# A helical minibinder against an acyloxyacyl hydrolase

The target, acyloxyacyl hydrolase from Oceanospirillaceae: MTGVYSRLLRIPLIIGCLFASTAFAQDQNWALTLYQTVLTDDPIEDVLLGQADYDSNFQLTALALSKTIPVDDTRYDLEWELQAVKHTSGQGHEEFNALLAARWYPFPWDGYLNTDVAVGFGLSYATEVPEFEIANKDDAEDLLAYILVELEFKPQSWESWSLVVRSHHRSGVFGLFNGVEGASNSLGLGMKYRF

The starting binder, 89 residues long: DDDDDDELFIKLMASVFIKMLEILKEKGKMSDEGLVIFIKMIFLPLRLPLLIQVDPDEAPEYRESFDEIMDMDDPDEIIEKMKDIFLNR

The two are predicted to dock like this:
């Protein structure tokens, strides 16, 4: 148990050092997110319901740069995001994603722990047709849709940092991409730095 | 000076999306109808932030351009219109 906590603690600390010296925007509309996930061939609904089985032999690390576009003062924002992804275990290709996300603040405990959820849609380019998708699906493609679901947790004492949980999903959108039905999903943790 | 950085990032995002859409079309792995549907799935949420961030004097022109895309059925025309909206302003 202690070894798991030590590894989990080091990942957020390493991520958090990347941009501490570069903060220059006072409204914190930019963000850098570093996260790591474990893949599953189960569908996104099983991931979101906590029912997916993960294959720890297949992992990725991603670095994302995003820009928040406030749309109103009520309940949601829009964000553009670019991602560079390295598949670090089980397969060795890179992946580049571009997406638009909506972030909203529906949680009633937000006054104690700042919490939000975002859903994003875009495109995902894998530098090779992913071996995980070839092995587990009838069809696989290098260029697919991308779907992001993110939970963000920011303790009130954290000014620029937050913890994120991300579902990282390459999707065929019901066969729209050359007959691919479901490609791959993964779930992971990361740290977000807003500046 | 910060507004110039925001505009540059939007152009970068648009360039990436448009290039990926062109690759999808060139590979022939998605029907023209499917590509149009996918583009329109992306574009609906974009209208709100662009209208808020764009000069109020230009907002009606951008709204009209987005409405035109939603009525189009030819992916080549839509992609060229996206270039006009995001890359040539």
């Amino acid at each position: 148990m202690t070894g798991v906590y030590s590894r989990l603690l080091r990942i957020p600390l390493i991520i958090g050092c990347l941009f501490a010296s570069t903060a220059f925007a006072q409204d914190q509309n930019w963000a850098l997110t570093l996260y790591q996930t474990v893949l599953t061939d189960d569908p996104i609904e099983d991931v979101l319901l906590g029912q997916a089985d993960y294959d720890s032999n297949f992992q990725l690390t991603a670095l994302a740069l995003s820009k928040t576009i406030p749309v109103d003062d009520t309940r949601y924002d829009l964000e553009w995001e670019l991602q560079a992804v390295k598949h670090t275990s089980g397969q060795g290709h890179e992946e580049f994603n571009a997406l638009l996300a909506a972030r909203w603040y529906p949680f009633p405990w937000d006054g104690y722990l700042n919490t939000d959820v975002a859903v994003g849609f875009g495109l995902s380019y894998a530098t090779e047709v992913p071996e995980f998708e070839i092995a587990n699906k009838d069809d696989a493609e290098d260029l697919l849709a991308y779907i992001l679901v993110e939970l963000e947790f920011k303790p009130q004492s954290w000014e620029s940092w937050s913890l994120v949980v991300r579902s990282h999903h390459r999707s065929g959108v019901f066969g729209l991409f050359n007959g691919v039905e479901g490609a791959s999903n993964s779930l992971g943790l990361g740290m977000k730095y807003r500046f | 000076d910060d507004d110039d950085d925001d505009e540059l990032f939007i152009k970068l995002m648009a360039s990436v999306f448009i290039k990926m859409l062109e690759i999808l079309k060139e590979k022939g792995k998605m029907s023209d109808e499917g590509l149009v549907i996918f583009i329109k799935m992306i574009f609906l949420p974009l209208r709100l932030p662009l209208l808020i961030q764009v000069d109020p004097d230009e907002a009606p022109e951008y709204r009209e351009s987005f409405d035109e895309i939603m009525d189009m059925d030819d992916p080549d025309e839509i992609i060229e219109k996206m270039k006009d909206i995001f890359l040539n302003r």

The site was a largely hydrophobic face of the target's β-strands, centred on Trp80, Ala98, Leu100 and Leu123. Binder helix 1 stretched from target Lys67 to the acidic loop residues Glu141 and Asp142, while helix 2 ran back from target Leu176 and Phe177 to Ile69.

All structures and outcomes here came from prediction, not laboratory measurement. Each trial made several swaps in the parent sequence, the best design up to that point.

## The helices around target Trp80

Trial 1, Phe9Leu + Leu12Met + Phe38Glu, badly underperformed the starting binder in silico. Binder Phe9 had rested against target Trp30, Leu65, Lys67 and Trp80, and Phe38 against target Leu123, Leu176 and Phe177. The variant could not be placed reliably, but a carboxylate in that second, oily patch was a plausible liability.

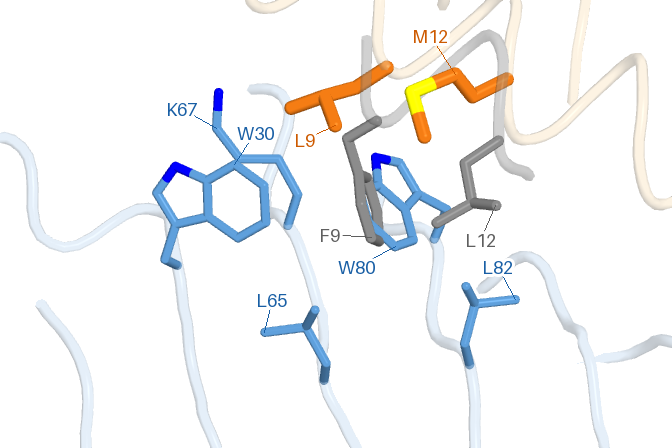
Phe9Leu + Leu12Met near target Trp30, Trp80 and Leu82, with old side chains gray, new ones orange and target residues blue. Dashes in these pictures mark polar contacts in a single prediction; the text counts only contacts that most of the models share.

Trial 2, Glu7Phe + Ile10His + Pro45Met + Val54Ile, outperformed the start by a wide margin and became the parent sequence. Binder Met45 kept proline's contact with target Leu100 and also reached Phe121, as suits a long, flexible, nonpolar side chain. His10 settled against target Trp80, which isoleucine had only grazed. Either could have helped, whereas binder positions 7 and 54 made no lasting contact.

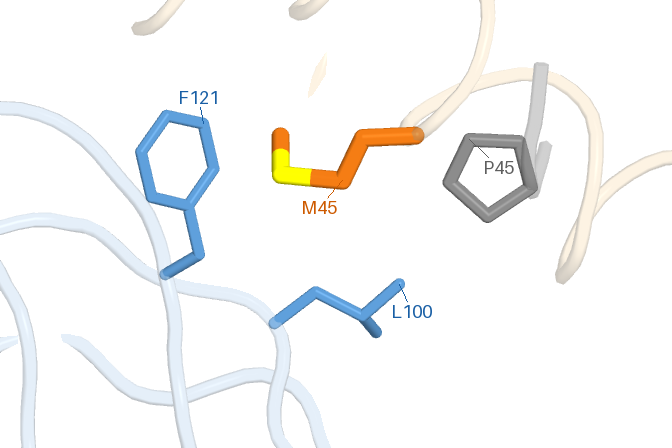
Pro45Met beside target Leu100 and Phe121, with the old binder laid onto the new pose.

In trial 3, Asp5Glu + Ser15Ala + Met70Glu outperformed the parent sequence, and all three swaps were carried forward. Binder Asp5 had hardly reached target Lys67, but Glu5, one methylene longer, lay against both Lys67 and Trp30. That reach may have mattered, although the other swaps, away from the interface, could have acted through the binder's fold.

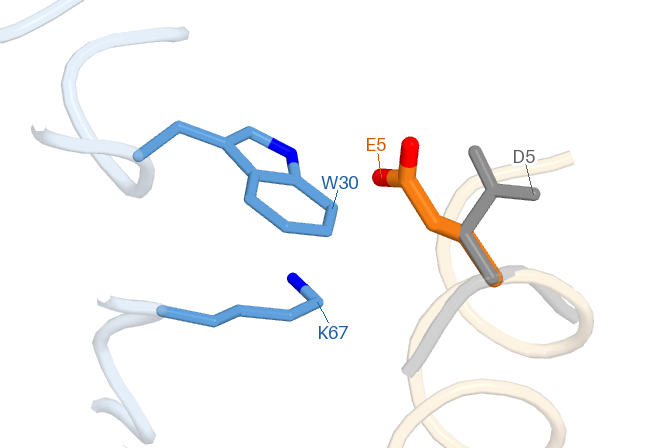
Asp5Glu beside target Trp30 and Lys67.

## The hydrophobic face of the strands

Trial 4 combined Leu12Phe + Ser31Thr + Ile42Gly and underperformed severely. Binder Phe12 met target Leu82 more fully than leucine had, but Gly42 gave up a faint contact with target Leu123, and binder Ile23 and Met30 left target Leu143 and Phe177, respectively. Glycine may also have loosened helix 2.

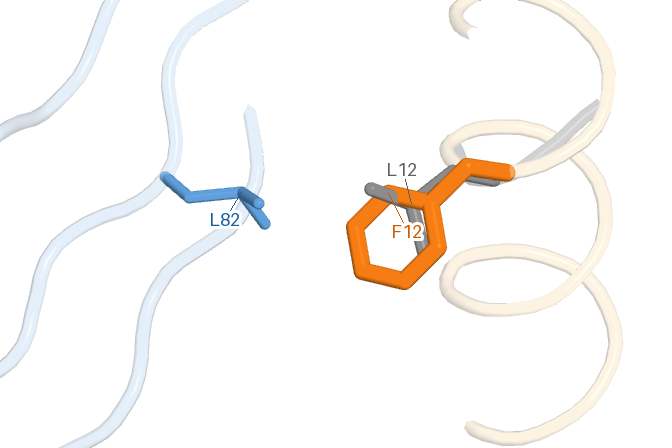
Leu12Phe beside target Leu82.

With Phe38His + Met41Trp + Leu46Phe + Ile52Leu, trial 5 greatly underperformed. Binder Phe38 had touched target Phe121, Leu123, Leu176 and Phe177, whereas the more polar histidine kept only Phe177. Binder Trp41 and Phe46 retained their predecessors' partners, and position 52 stayed marginal. Polarity at 38 was therefore a reasonable suspect.

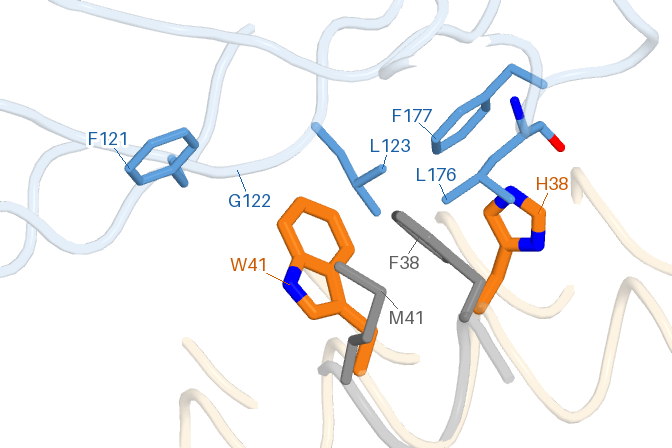
Phe38His + Met41Trp near target Phe121, Leu123, Leu176 and Phe177.

Trial 6, Phe9Trp + Phe17Tyr + Met45Phe + Gln53Leu, underperformed by a large margin. Binder Tyr17 lost phenylalanine's contact with target Leu123 and hydrogen-bonded to the backbone of Ala98, Leu99, Leu100 and Phe121. Burying a hydroxyl strips it of water, a cost those bonds may not have repaid. The bulkier residues at binder 9 and 45 found no new partners, and position 53 nearly lost target Ile69.

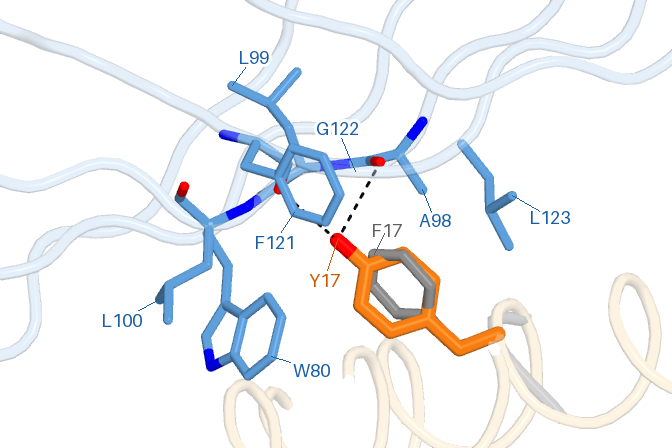
Phe17Tyr among target Trp80, Ala98, Leu99, Leu100 and Phe121.

Leu12Phe + Met13Phe + Met45Phe + Tyr62Phe, in trial 7, heavily underperformed in silico. Binder Met13 had lain on target Trp80 and Leu82, and Met45 on target Leu100 and Phe121. Rigid rings may have fitted poorly where methionines could bend, but no dependable structure emerged to show it.

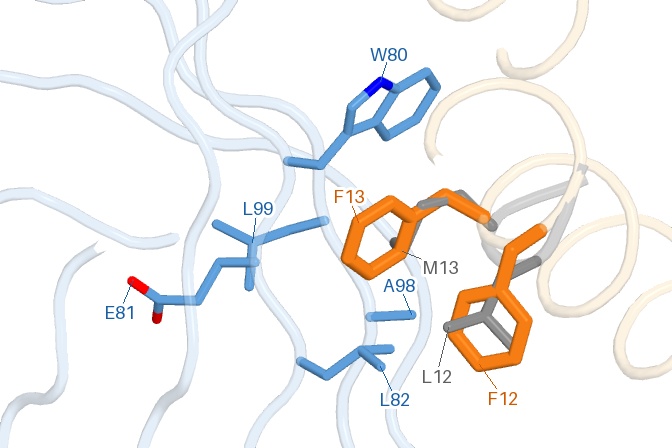
Leu12Phe + Met13Phe near target Trp80, Leu82 and Ala98.

## The acidic rim and the length of helix 1

Trial 8 paired Lys29Leu + Leu46Tyr and underperformed sharply. Binder Leu29 lost lysine's salt bridge to target Glu141, though it gained a backbone hydrogen bond with Asn178. Tyr46 stayed on target Trp80, but binder His10 left that ring and Glu5 lost its contacts. The larger tyrosine may have disturbed the start of helix 1.

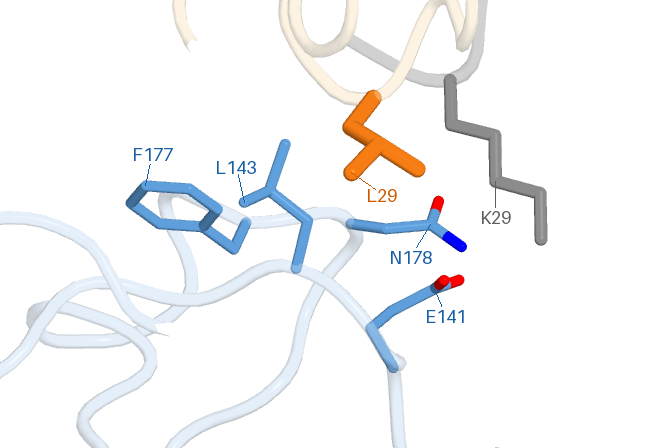
Lys29Leu near target Glu141 and Asn178.

In trial 9, Met13Leu + Pro49Asn greatly underperformed the parent sequence. Both original residues had touched target Trp80, and the proline had also met target Ile69 and Leu100. The variant's placement was uncertain, so poorly fitting branching at 13 and unwelcome polarity at 49 remained only possibilities.

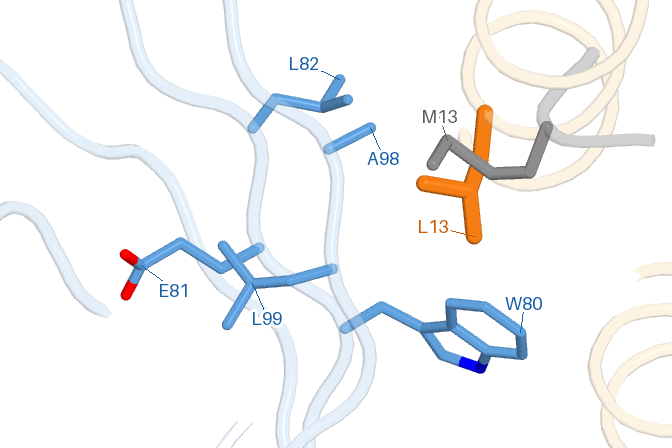
Met13Leu near target Trp80, Glu81 and Leu82.

Trial 10, Glu5Gly + Leu12Arg + Leu24Tyr, underperformed badly. Binder Tyr24 kept target Leu143 and Phe177, added Leu123 and Leu144, and hydrogen-bonded to the backbone of Ser124 and Leu144. However, Gly5 lost target Trp30 and Lys67, Arg12 found no steady partner, and binder Ile23 left target Leu143. Extra contacts at one position did not ensure a better design.

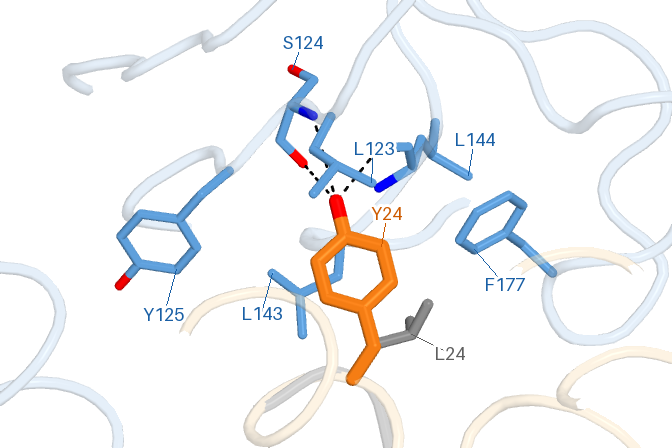
Leu24Tyr near target Ser124, Leu143, Leu144 and Phe177, with the old binder laid onto the new pose.

## The patch around target Ala98 and the flanks of helix 2

Trial 11 introduced Phe17Tyr + Lys27Arg + Met30Gln + Phe38Tyr and underperformed by a wide margin. Binder Tyr17 again hydrogen-bonded to the target backbone, and Arg27 preserved the salt bridge to target Asp142. Gln30 only brushed target Leu176 and Phe177, where methionine had sat firmly, and Tyr38 lost target Phe121 and Leu176. Polar groups on nonpolar surfaces were a likely cost.

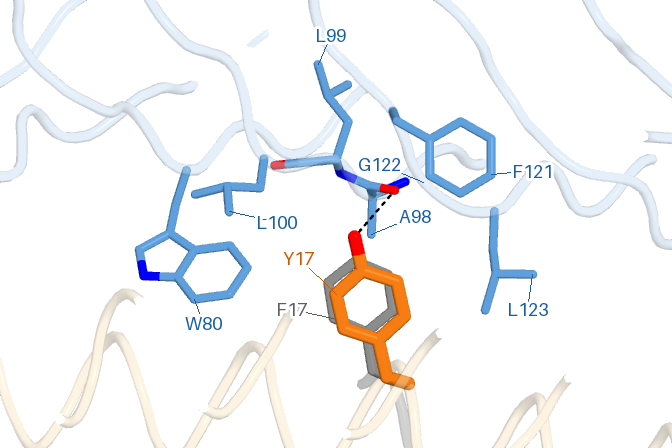
Phe17Tyr among target Trp80, Ala98, Leu99 and Leu123.

Glu5Met + Phe17Trp + Lys29Asp, in trial 12, roughly matched the parent sequence and was not adopted. Binder Trp17 traded target Leu123 for Leu100 and hydrogen-bonded to the Ala98 backbone, while Met5 kept target Trp30. Asp29 replaced a salt bridge with a like charge near target Glu141. Either that bridge mattered little, or the other swaps offset its loss.

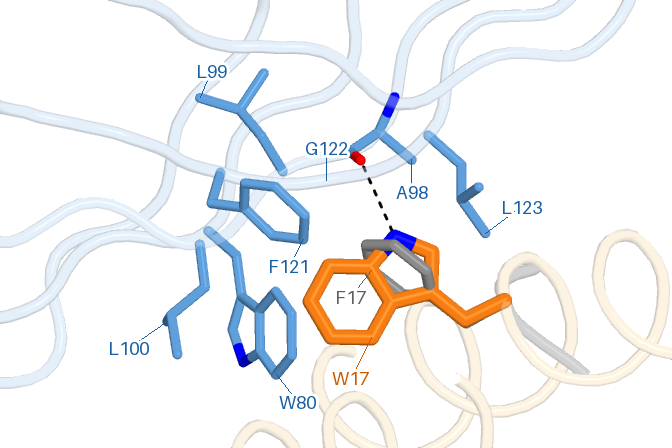
Phe17Trp among target Trp80, Ala98, Leu100 and Gly122.

Trial 13, Leu12Gln + Leu48Arg, underperformed severely in silico. Binder position 48 exchanged nonpolar contact with target Leu78 for a hydrogen bond to Tyr76, and position 12 lost its light touch on target Leu82. Binder Glu5 also came away, and His10 shifted to hydrogen-bonding with target Trp80. The polar contacts apparently did not make up for the lost packing.

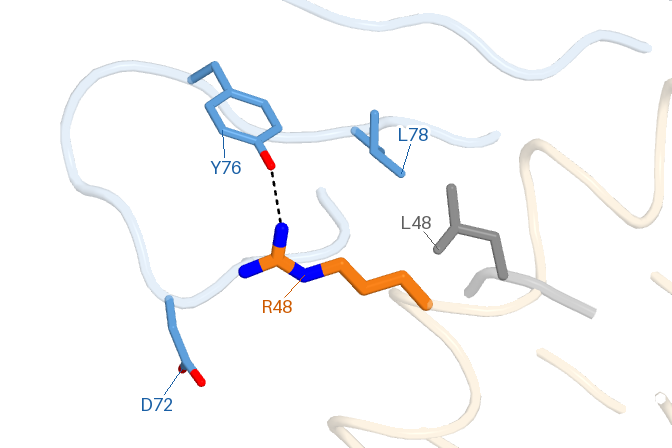
Leu48Arg near target Asp72, Tyr76 and Leu78.

In trial 14, Phe17Leu + Phe38Val outperformed the parent sequence and replaced it. Binder Leu17 kept target Trp80, Ala98 and Leu123, and Val38 kept target Leu176 and Phe177. Each touched less than phenylalanine had, but binder Leu21 and Ile42 now reached target Leu123, and Met13 reached target Glu81. Smaller side chains that remained nonpolar may have let both helices sit closer.

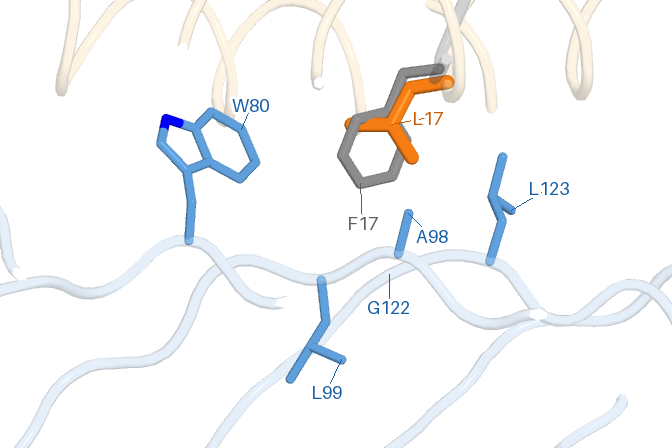
Phe17Leu among target Trp80, Ala98 and Leu123.

Trial 15, Leu17Phe + Met20Ile + Leu50Ala + Ile52Asn, greatly underperformed that new parent sequence. Binder Phe17 regained target Leu99 and Gly122, but Met13 lost target Glu81 and Ala98, and Val16 lost target Leu82, as if the ring had propped up helix 1. Asn52 also loosened contact with target Ile69. Ile20 stayed on target Leu123, and binder position 50 remained outside the interface.

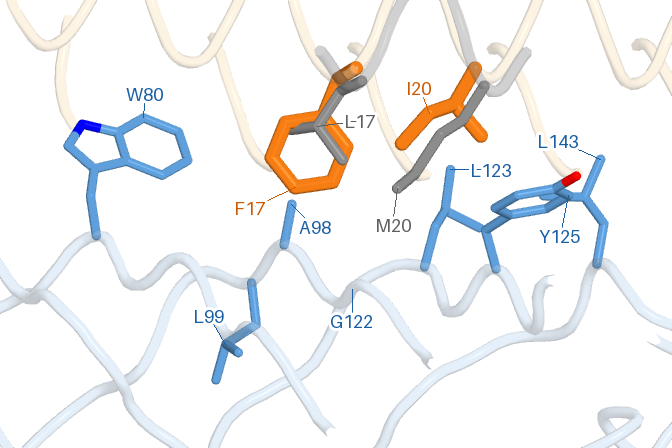
Leu17Phe + Met20Ile near target Trp80, Ala98, Gly122 and Leu123.

## The whole interface

The best design came from trial 14 and far outperformed the start in silico, with a confidently predicted interface. It carried Asp5Glu + Glu7Phe + Ile10His + Ser15Ala + Phe17Leu + Phe38Val + Pro45Met + Val54Ile + Met70Glu.

Its sequence: DDDDEDFLFHKLMAAVLIKMLEILKEKGKMSDEGLVIVIKMIFLMLRLPLLIQIDPDEAPEYRESFDEIEDMDDPDEIIEKMKDIFLNR

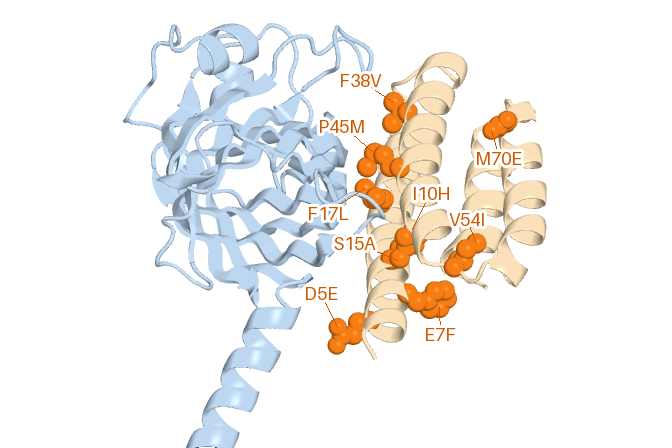
The final complex, with the target pale blue, the binder pale orange and side chains that differ from the start as orange spheres.

No swap was tested alone, so preferences at single positions remained inferences. Overall, the predictions favored a continuous nonpolar face across two helices. Binder Phe9, His10, Met13, Leu17, Met45, Leu46 and Pro49 surrounded target Trp80, while binder Met20, Leu21 and Ile42 covered target Leu123. Binder Leu24 and Val38 met target Phe177, and at the other end Leu48 and Ile52 met target Leu78 and Ile69, respectively.

The favored side chains were flexible methionines at binder 13 and 45 and modest aliphatic residues at 17 and 38. Charges sat at the edges: binder Glu5 by target Trp30, and binder Asp6, Lys27 and Lys29 opposite target Lys67, Asp142 and Glu141, although the last pairing may have been dispensable.

The predictions disfavored combinations that put polar side chains at binder 30, 38, 48, 49 or 52, tyrosine at 17 or 24, aromatic rings at 12, 13, 45 or 46, or glycine within the helices. On this target they favored close hydrophobic fit over added bulk or extra hydrogen bonds.